The target is the putative damage-inducible protein DinB from Bacillales.

Target sequence: MLSTDLLLREFTEEVKTTRRVLQCIPEEKLSWTPHPKSLSLGQLAYHVAVIPGELAMFLSELTREVPSVPFPEATSLSELLSALDRSEATATAQLSAWGEDDLMAEWKMVQGDQTIIAVPRIVMMRSILFNHWYHHRGQILVYLRLLDVPVPAVYGSSADENPF

Starting binder: GEEELKKRFEAIIEFLAKMQDVDGAPYFLEAFMFNLSASELQILIDFARENYPPSPLIDMVLEELEDARREKAAEEARQ

Co-folded model of the target and the binder:
């Protein structure tokens, strides 16, 4: 079982990694997409920037209605980094406020009177905050490769960078 | 019961069908399945096959349900 201190330590380190990845994004390519069915780089990057803060707030109340989540496209690198800064502040505050009882409390997602999900908050945090965030961040690395941008090392070497 | 489980399933399918974050959908489905037993997952697999036409969403949902059922069955067998 993860302690609240371990989650905050993980988040703090992963934000640093995410910032490095976002800083590699070529601003002039934010409208680019690898395929008509895929998010643009600006949409994907903005989503990665806001996931921590938005999901921390989404999970902060014990019962939430199903969300509507738009995918706005960032149009500048400064917009992405400002969004990540606000996202980091929000998520850090929320993670710092939760104790073990808060993590184990039952959290619900509902649609009207219908409960859809009812699990300990930590299950949602691991799933849609952390794992989901890392998944999308990994997608950015593929976008960078397709754009011929040097790919930063994340959890290990890339063809362009050896962090060891 | 079984009828409430099916209603919950119908509700999450409706939510997933409306999601714009297609790659995020499996993470919500994982949370939905968290407390379900292998037998409950089998009920949903059968229900989905009987009541939903094939689609990219339903194919993904069935794959996840089958994977979860196998994992839960193995876990239950160890107990």
């Amino acid at each position: 079982m993860l302690s609240t201190d371990l989650l905050l330590r993980e988040f703090t380190e992963e934000v640093k990694t995410t910032r490095r990845v976002l800083q590699c994004i070529p601003e002039e390519k934010l409208s680019w997409t690898p395929h008509p069915k895929s998010l643009s780089l600006g949409q994907l990057a903005y989503h990665v920037a806001v996931i921590p803060g938005e999901l921390a707030m989404f999970l902060s109340e014990l019962t939430r209605e199903v969300p509507s989540v738009p995918f706005p496209e960032a149009t500048s690198l400064s917009e992405l980094l400002s969004a990540l800064d606000r996202s980091e502040a929000t998520a850090t505050a929320q993670l710092s406020a939760w104790g073990e009882d808060d993590l184990m409390a039952e959290w619900k997602m509902v649609q009207g009177d219908q409960t859809i999900i009812a699990v300990p908050r930590i299950v949602m945090m691991r799933s849609i905050l952390f794992n989901h965030w890392y998944h999308h961040r990994g997608q950015i690395l593929v976008y960078l490769r397709l754009l011929d941008v040097p790919v930063p090392a994340v959890y290990g070497s890339s063809a362009d960078e050896n962090p060891f | 019961g079984e009828e409430e489980l099916k209603k919950r399933f119908e509700a999450i399918i409706e939510f997933l069908a409306k999601m714009q974050d297609v790659d995020g959908a499996p993470y919500f489905l994982e949370a939905f399945m968290f407390n379900l037993s292998a037998s409950e997952l089998q009920i949903l697999i059968d229900f989905a096959r009987e009541n939903y036409p094939p689609s990219p969403l339903i194919d993904m949902v069935l794959e996840e349900l089958e994977d979860a059922r196998r994992e839960k069955a193995a876990e239950e067998a160890r107990q």

Every structure and outcome here is a computed prediction, and none rests on a binding measurement.

## Round 1: positions 8 and 34

The binder replacements are Arg8→Tyr/Phe34→Tyr. Arg8, in the first helix, hydrogen-bonds to the backbone of target Ile116; Phe34, in the second, lies against target Val119 and Val123.

The result is a predicted loss. Tyr34 adds target Pro120, but Tyr8 merely rests on target Thr115, and binder Glu4 stops bonding to target Gln114. The missing hydrogen bonds may outweigh the added packing.

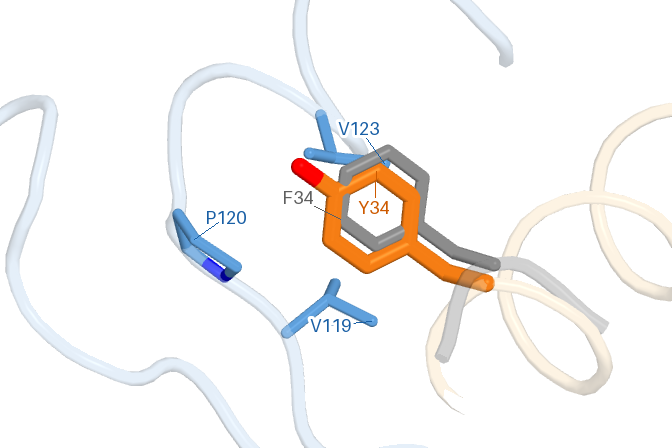
Phe34→Tyr beside target Val119, Pro120 and Val123, with the old side chain gray, the new one orange and target residues blue. These views use one predicted model apiece and draw its polar contacts as dashes; the text follows the consensus of the predictions, so the two can differ.

## Round 2: positions 7 and 21

Lys7→Arg/Asp21→Glu changes a lysine that grazes target Gln114 and a loop aspartate that hydrogen-bonds to target His47, His132 and His136 while touching Phe71.

The ranking is essentially unchanged, and the parent sequence stays. Arg7 remains peripheral, and the longer Glu21 finds no steady partner. Binder Phe28 and Phe32 gain packing, but the contacts do not really explain why leaving the histidines costs so little.

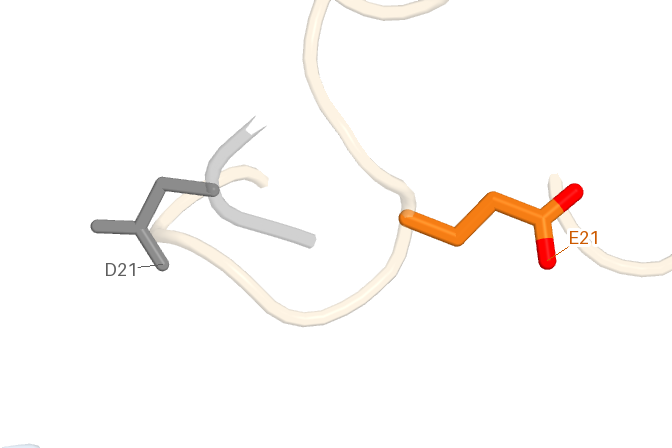
Asp21→Glu, with the old binder laid onto the new pose and no target residue near enough to draw.

## Round 3: positions 7 and 31

Lys7→Arg/Ala31→Val pairs the same replacement near target Gln114 with one in the second helix, where Ala31 touches only target Ile117.

This design ranks better and becomes the parent sequence. Val31 reaches target Ile117, Val119, Val123, Met124 and Ile128, and binder Glu30 gains a hydrogen bond to target Ser127. Since Arg7 still only skims the surface, the likelier cause is valine filling a hydrophobic hollow that alanine leaves partly empty.

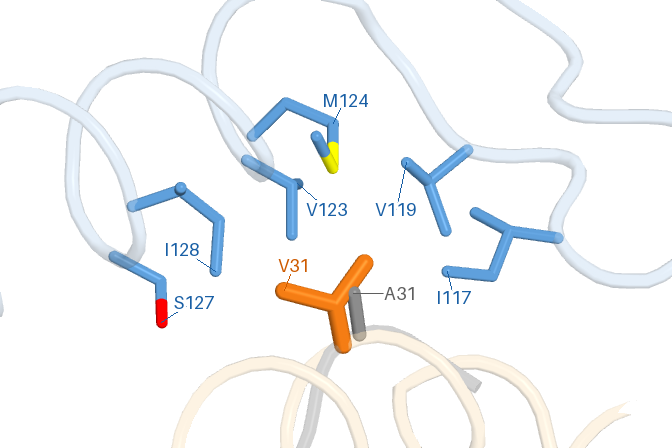
Ala31→Val among target Ile117, Val119, Val123, Met124, Ser127 and Ile128.

## Round 4: positions 4 and 28

In Glu4→Gln/Phe28→Arg, the outgoing glutamate hydrogen-bonds to target Gln114, and the phenylalanine sits against target Ile128.

A large predicted loss follows. The pose shifts, Arg28 has no lasting contact, Gln4 only brushes Gln114, and binder Asp21 loses its bond to target His47. A charge facing a hydrophobic surface is probably the main problem, though Gln4 may contribute.

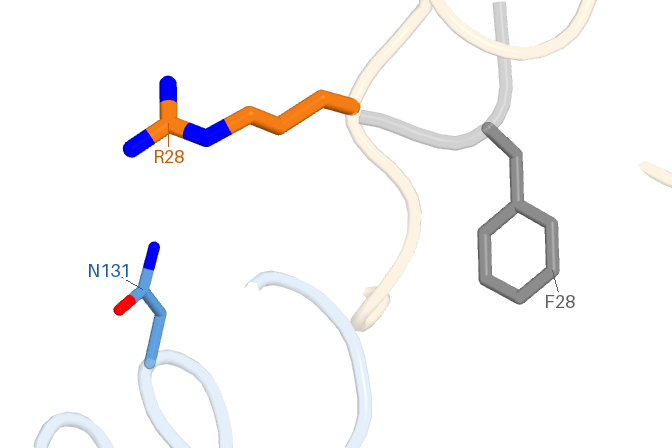
Phe28→Arg near target Asn131, with the old binder laid onto the new pose.

## Round 5: positions 7 and 31

Arg7→Ser/Val31→Ala shortens both the arginine at the fringe of target Gln114 and the valine in the hydrophobic hollow.

The pair ranks worse. Ser7 gains a hydrogen bond to Gln114, but Ala31 keeps only target Ile117 and Met124, and binder Tyr27 and Glu30 lose their bonds to target Ser127. This supports the inference that filling the hollow matters more than a bond at the edge.

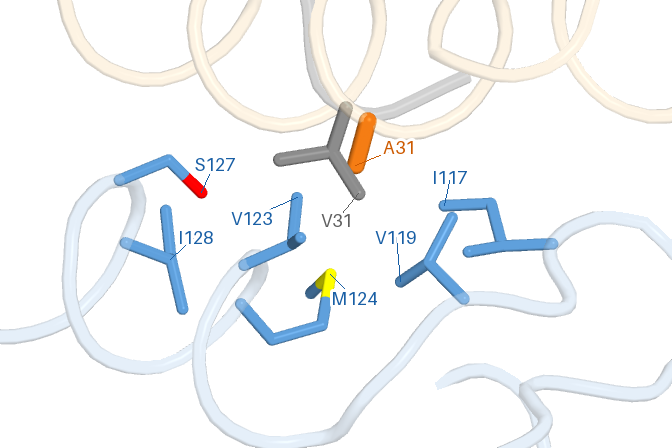
Val31→Ala among target Ile117, Val119, Val123, Met124, Ser127 and Ile128.

## Round 6: positions 7 and 34

With Arg7→Asn/Phe34→Leu, the residues replaced are that peripheral arginine and a ring now covering target Val119, Pro120 and Val123.

The prediction is a loss. Asn7 stays marginal, and Leu34 retains only Val123. Binder Glu30 loses its bond to target Ser127, and binder Asn35 its bond to the backbone of target Ala118. The broad ring may help seat this end of the helix.

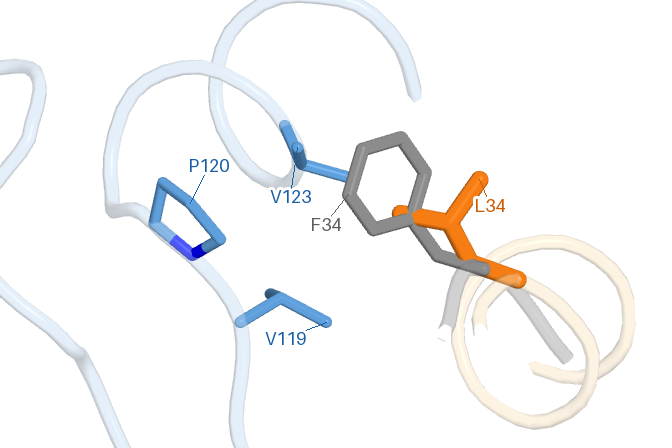
Phe34→Leu beside target Val119, Pro120 and Val123.

## Round 7: positions 4 and 32

Glu4→Leu/Phe32→Ile replaces the hydrogen-bond partner of target Gln114 and a ring lightly touching target Ile116 and Ile117.

It ranks worse than the parent sequence. Ile32 settles against both isoleucines, but Leu4 makes no steady contact. The first helix's contacts rearrange: despite some new hydrogen bonds, binder Ala11 leaves target Ile116 and binder Phe15 leaves target Pro67. Either replacement could be responsible.

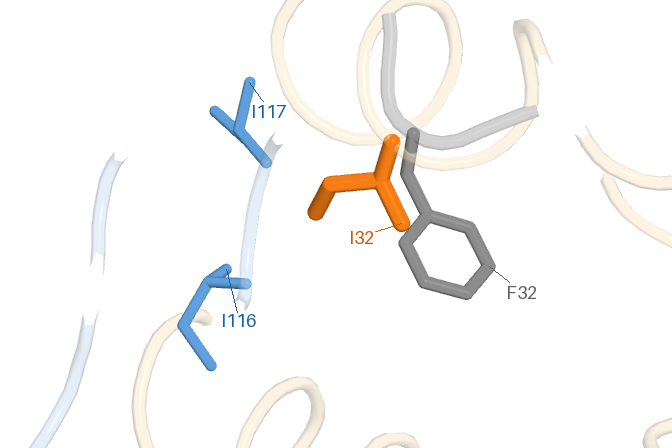
Phe32→Ile next to target Ile116 and Ile117.

## Round 8: positions 4 and 34

Glu4→Asp/Phe34→Leu shortens the acid bonded to target Gln114 and removes the ring over target Val119, Pro120 and Val123.

Here the outcome is a predicted loss. Asp4 keeps the charge but seems too short to keep the bond. Leu34 again holds only Val123, and the same bonds from binder Glu30 and Asn35 disappear. The repetition points to leucine as a poor fit.

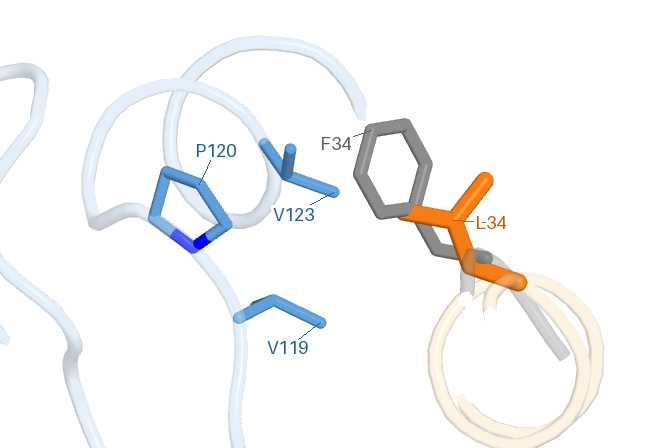
Phe34→Leu with target Val119, Pro120 and Val123.

## Round 9: positions 28 and 35

Phe28→Asp/Asn35→Glu puts acids in place of the ring against target Ile128 and the loop asparagine bonded to the backbone of target Ala118.

The design ranks far worse. No reliable pose emerges, so its contacts cannot be read. Burying a carboxylate against hydrophobic residues would be costly, consistent with the Arg28 result, but Glu35 may share the blame.

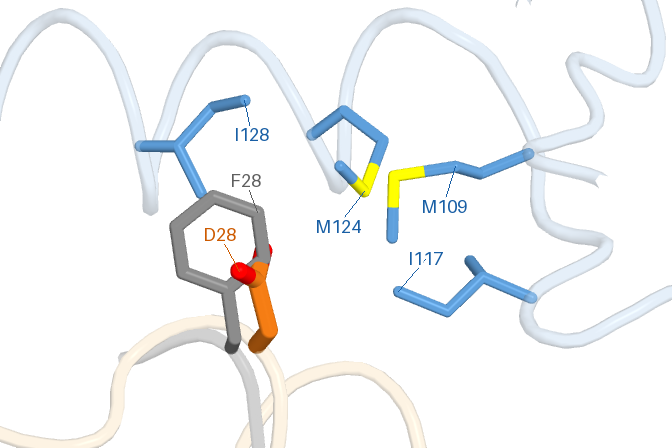
Phe28→Asp with target Met109, Ile117, Met124 and Ile128.

## Round 10: positions 8 and 15

Both replacements in Arg8→Gln/Phe15→Met fall in the first helix. Arg8 bonds to the backbone of target Ile116, while Phe15 contacts target Val66, Pro67 and Met109.

Together they give a predicted loss. Gln8, like Tyr8, lacks the backbone bond, and Met15 misses Pro67. Arginine's long hydrogen-bond donor and phenylalanine's flat face may both matter.

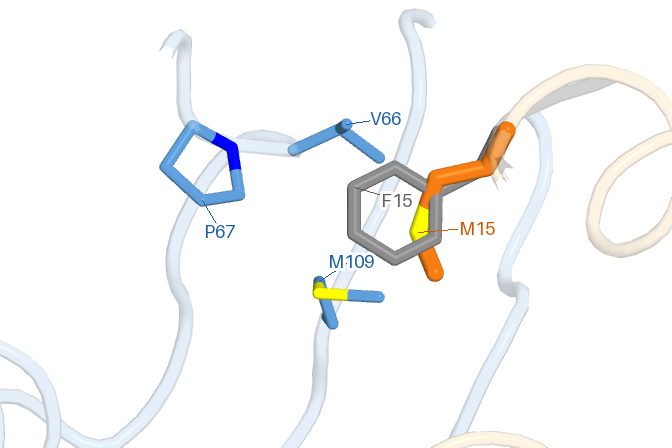
Phe15→Met beside target Val66, Pro67 and Met109.

## Round 11: positions 14 and 23

Glu14→Asp/Asp23→Lys alters a first-helix glutamate in faint contact with target Gln111 and a second-helix aspartate hydrogen-bonded to target Gln139.

This variant ranks worse. Asp14 remains marginal, while Lys23 lies along target His135 and Gln139 without a hydrogen bond. Exchanging an acceptor for a positively charged donor plausibly accounts for the drop.

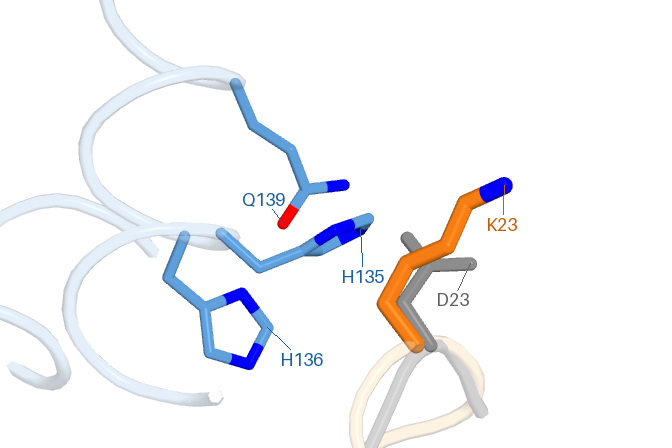
Asp23→Lys near target His135, His136 and Gln139.

## Round 12: positions 4 and 27

Glu4→Met/Tyr27→Asp again replaces the partner of target Gln114. Tyr27 lies against target Asn131, His132 and His135 and makes a backbone hydrogen bond with Ser127.

A loss is predicted. Met4 has no steady partner, Asp27 hardly reaches the target helix, and binder Glu30 loses Ser127. Although this surface is polar, a small acid apparently cannot stand in for a broad ring, with the caveat that position 4 also changes.

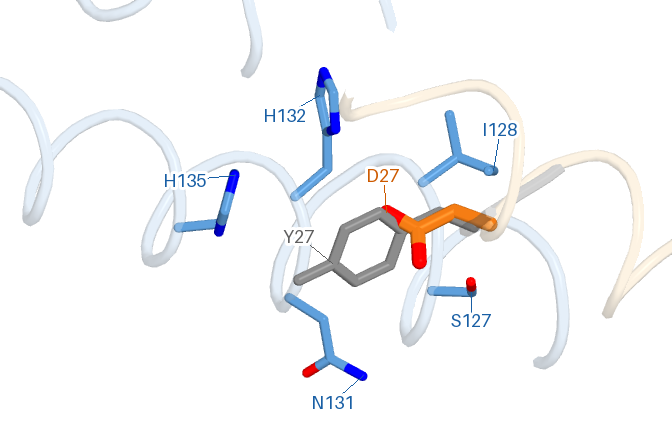
Tyr27→Asp beside target Ser127, Ile128, Asn131, His132 and His135.

## Round 13: positions 4 and 21

Glu4→Thr/Asp21→Leu replaces the acid bonded to target Gln114 and the one bonded to target His47, His132 and His136.

The predicted loss is large. Thr4 only grazes Gln114, and Leu21 makes no lasting contact. Lost histidine bonds cannot be the whole explanation, because Glu21 also loses them with no clear penalty. A nonpolar group may be especially unwelcome at this polar site, or Thr4 may add to the cost.

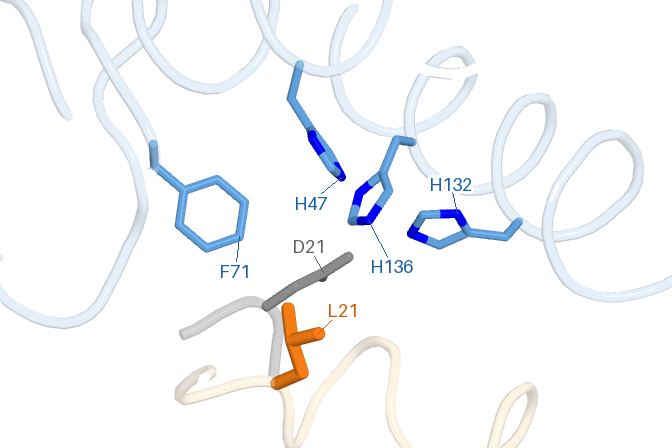
Asp21→Leu with target His47, Phe71, His132 and His136.

## Round 14: positions 11 and 28

Ala11→Leu/Phe28→Trp enlarges a residue in each helix. Ala11 touches target Ile116, and Phe28 touches target Ile128.

The pair brings a predicted gain and is carried forward as the parent sequence. Leu11 contacts target Gln114 as well as Ile116, and Trp28 spans target Met109, Ile117, Met124 and Ile128. Binder Phe32 gains Ile116, though binder Val31 gives up Val123. Fuller hydrophobic packing is the likely reason, with neither replacement tested alone.

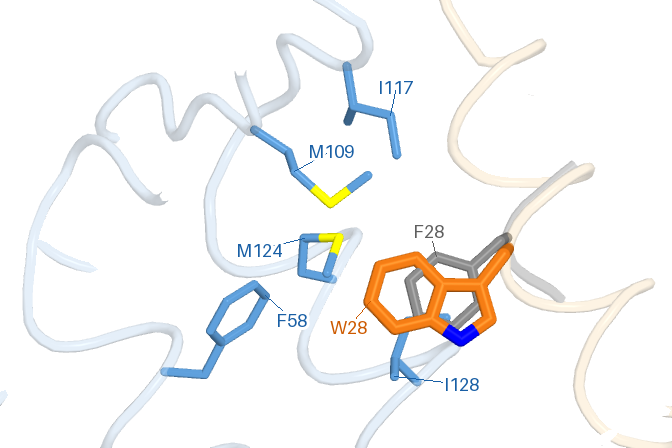
Phe28→Trp among target Phe58, Met109, Ile117, Met124 and Ile128.

## Round 15: positions 28 and 32

Trp28→Phe/Phe32→Ile shrinks the ring spanning target Met109, Ile117, Met124 and Ile128, along with the one against target Ile116.

Relative to the parent sequence, it ranks far worse. Phe28 keeps only Ile128, and Ile32 trades Ile116 for Ile117. Since Leu11 is still present, the drop suggests that tryptophan's breadth matters, although Ile32 also appears in the losing design of round 7.

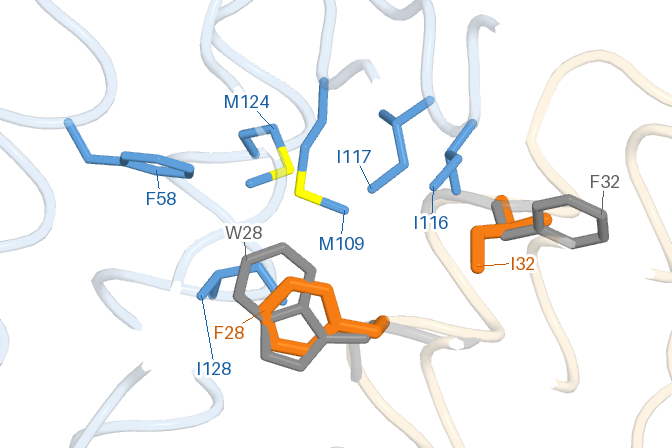
Trp28→Phe/Phe32→Ile with target Phe58, Met109, Ile116, Ile117, Met124 and Ile128.

## The resulting binder

The best design is that of round 14, carrying Lys7→Arg/Ala11→Leu/Phe28→Trp/Ala31→Val. It ranks better than the start, and its interface is predicted with confidence.

Final binder: GEEELKRRFELIIEFLAKMQDVDGAPYWLEVFMFNLSASELQILIDFARENYPPSPLIDMVLEELEDARREKAAEEARQ

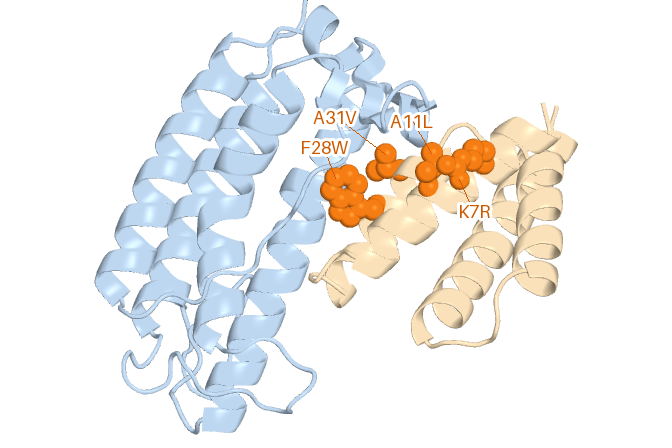
The final complex, with the target pale blue, the binder pale orange and side chains that differ from the start as orange spheres.

## What this target wants

The predictions favor well-fitted hydrophobic side chains against target Met109, Ile116, Ile117, Val119, Met124 and Ile128: tryptophan at binder position 28, valine at 31 and probably leucine at 11. They also favor retaining binder Phe15, Tyr27, Phe32 and Phe34, whose rings cover the surrounding surface.

The favored polar contacts run from binder Arg8 and Asn35 to the backbones of target Ile116 and Ala118, from Asp23 to target Gln139, and from Glu30 to target Ser127. Binder Asp21 engages the target histidines, though the design with glutamate there ranks about the same. Every design that replaces binder Glu4 ranks worse, yet its bond to Gln114 is absent from the final model, so its role is uncertain. Binder position 7 appears to contribute little.

The predictions argue most strongly against a charge at binder position 28, leucine at 21, and shrinking 28 and 32 together. Smaller side chains at 27, 31 and 34 and lysine at 23 also look unfavorable. Because all replacements come in pairs, each single-position preference remains an inference.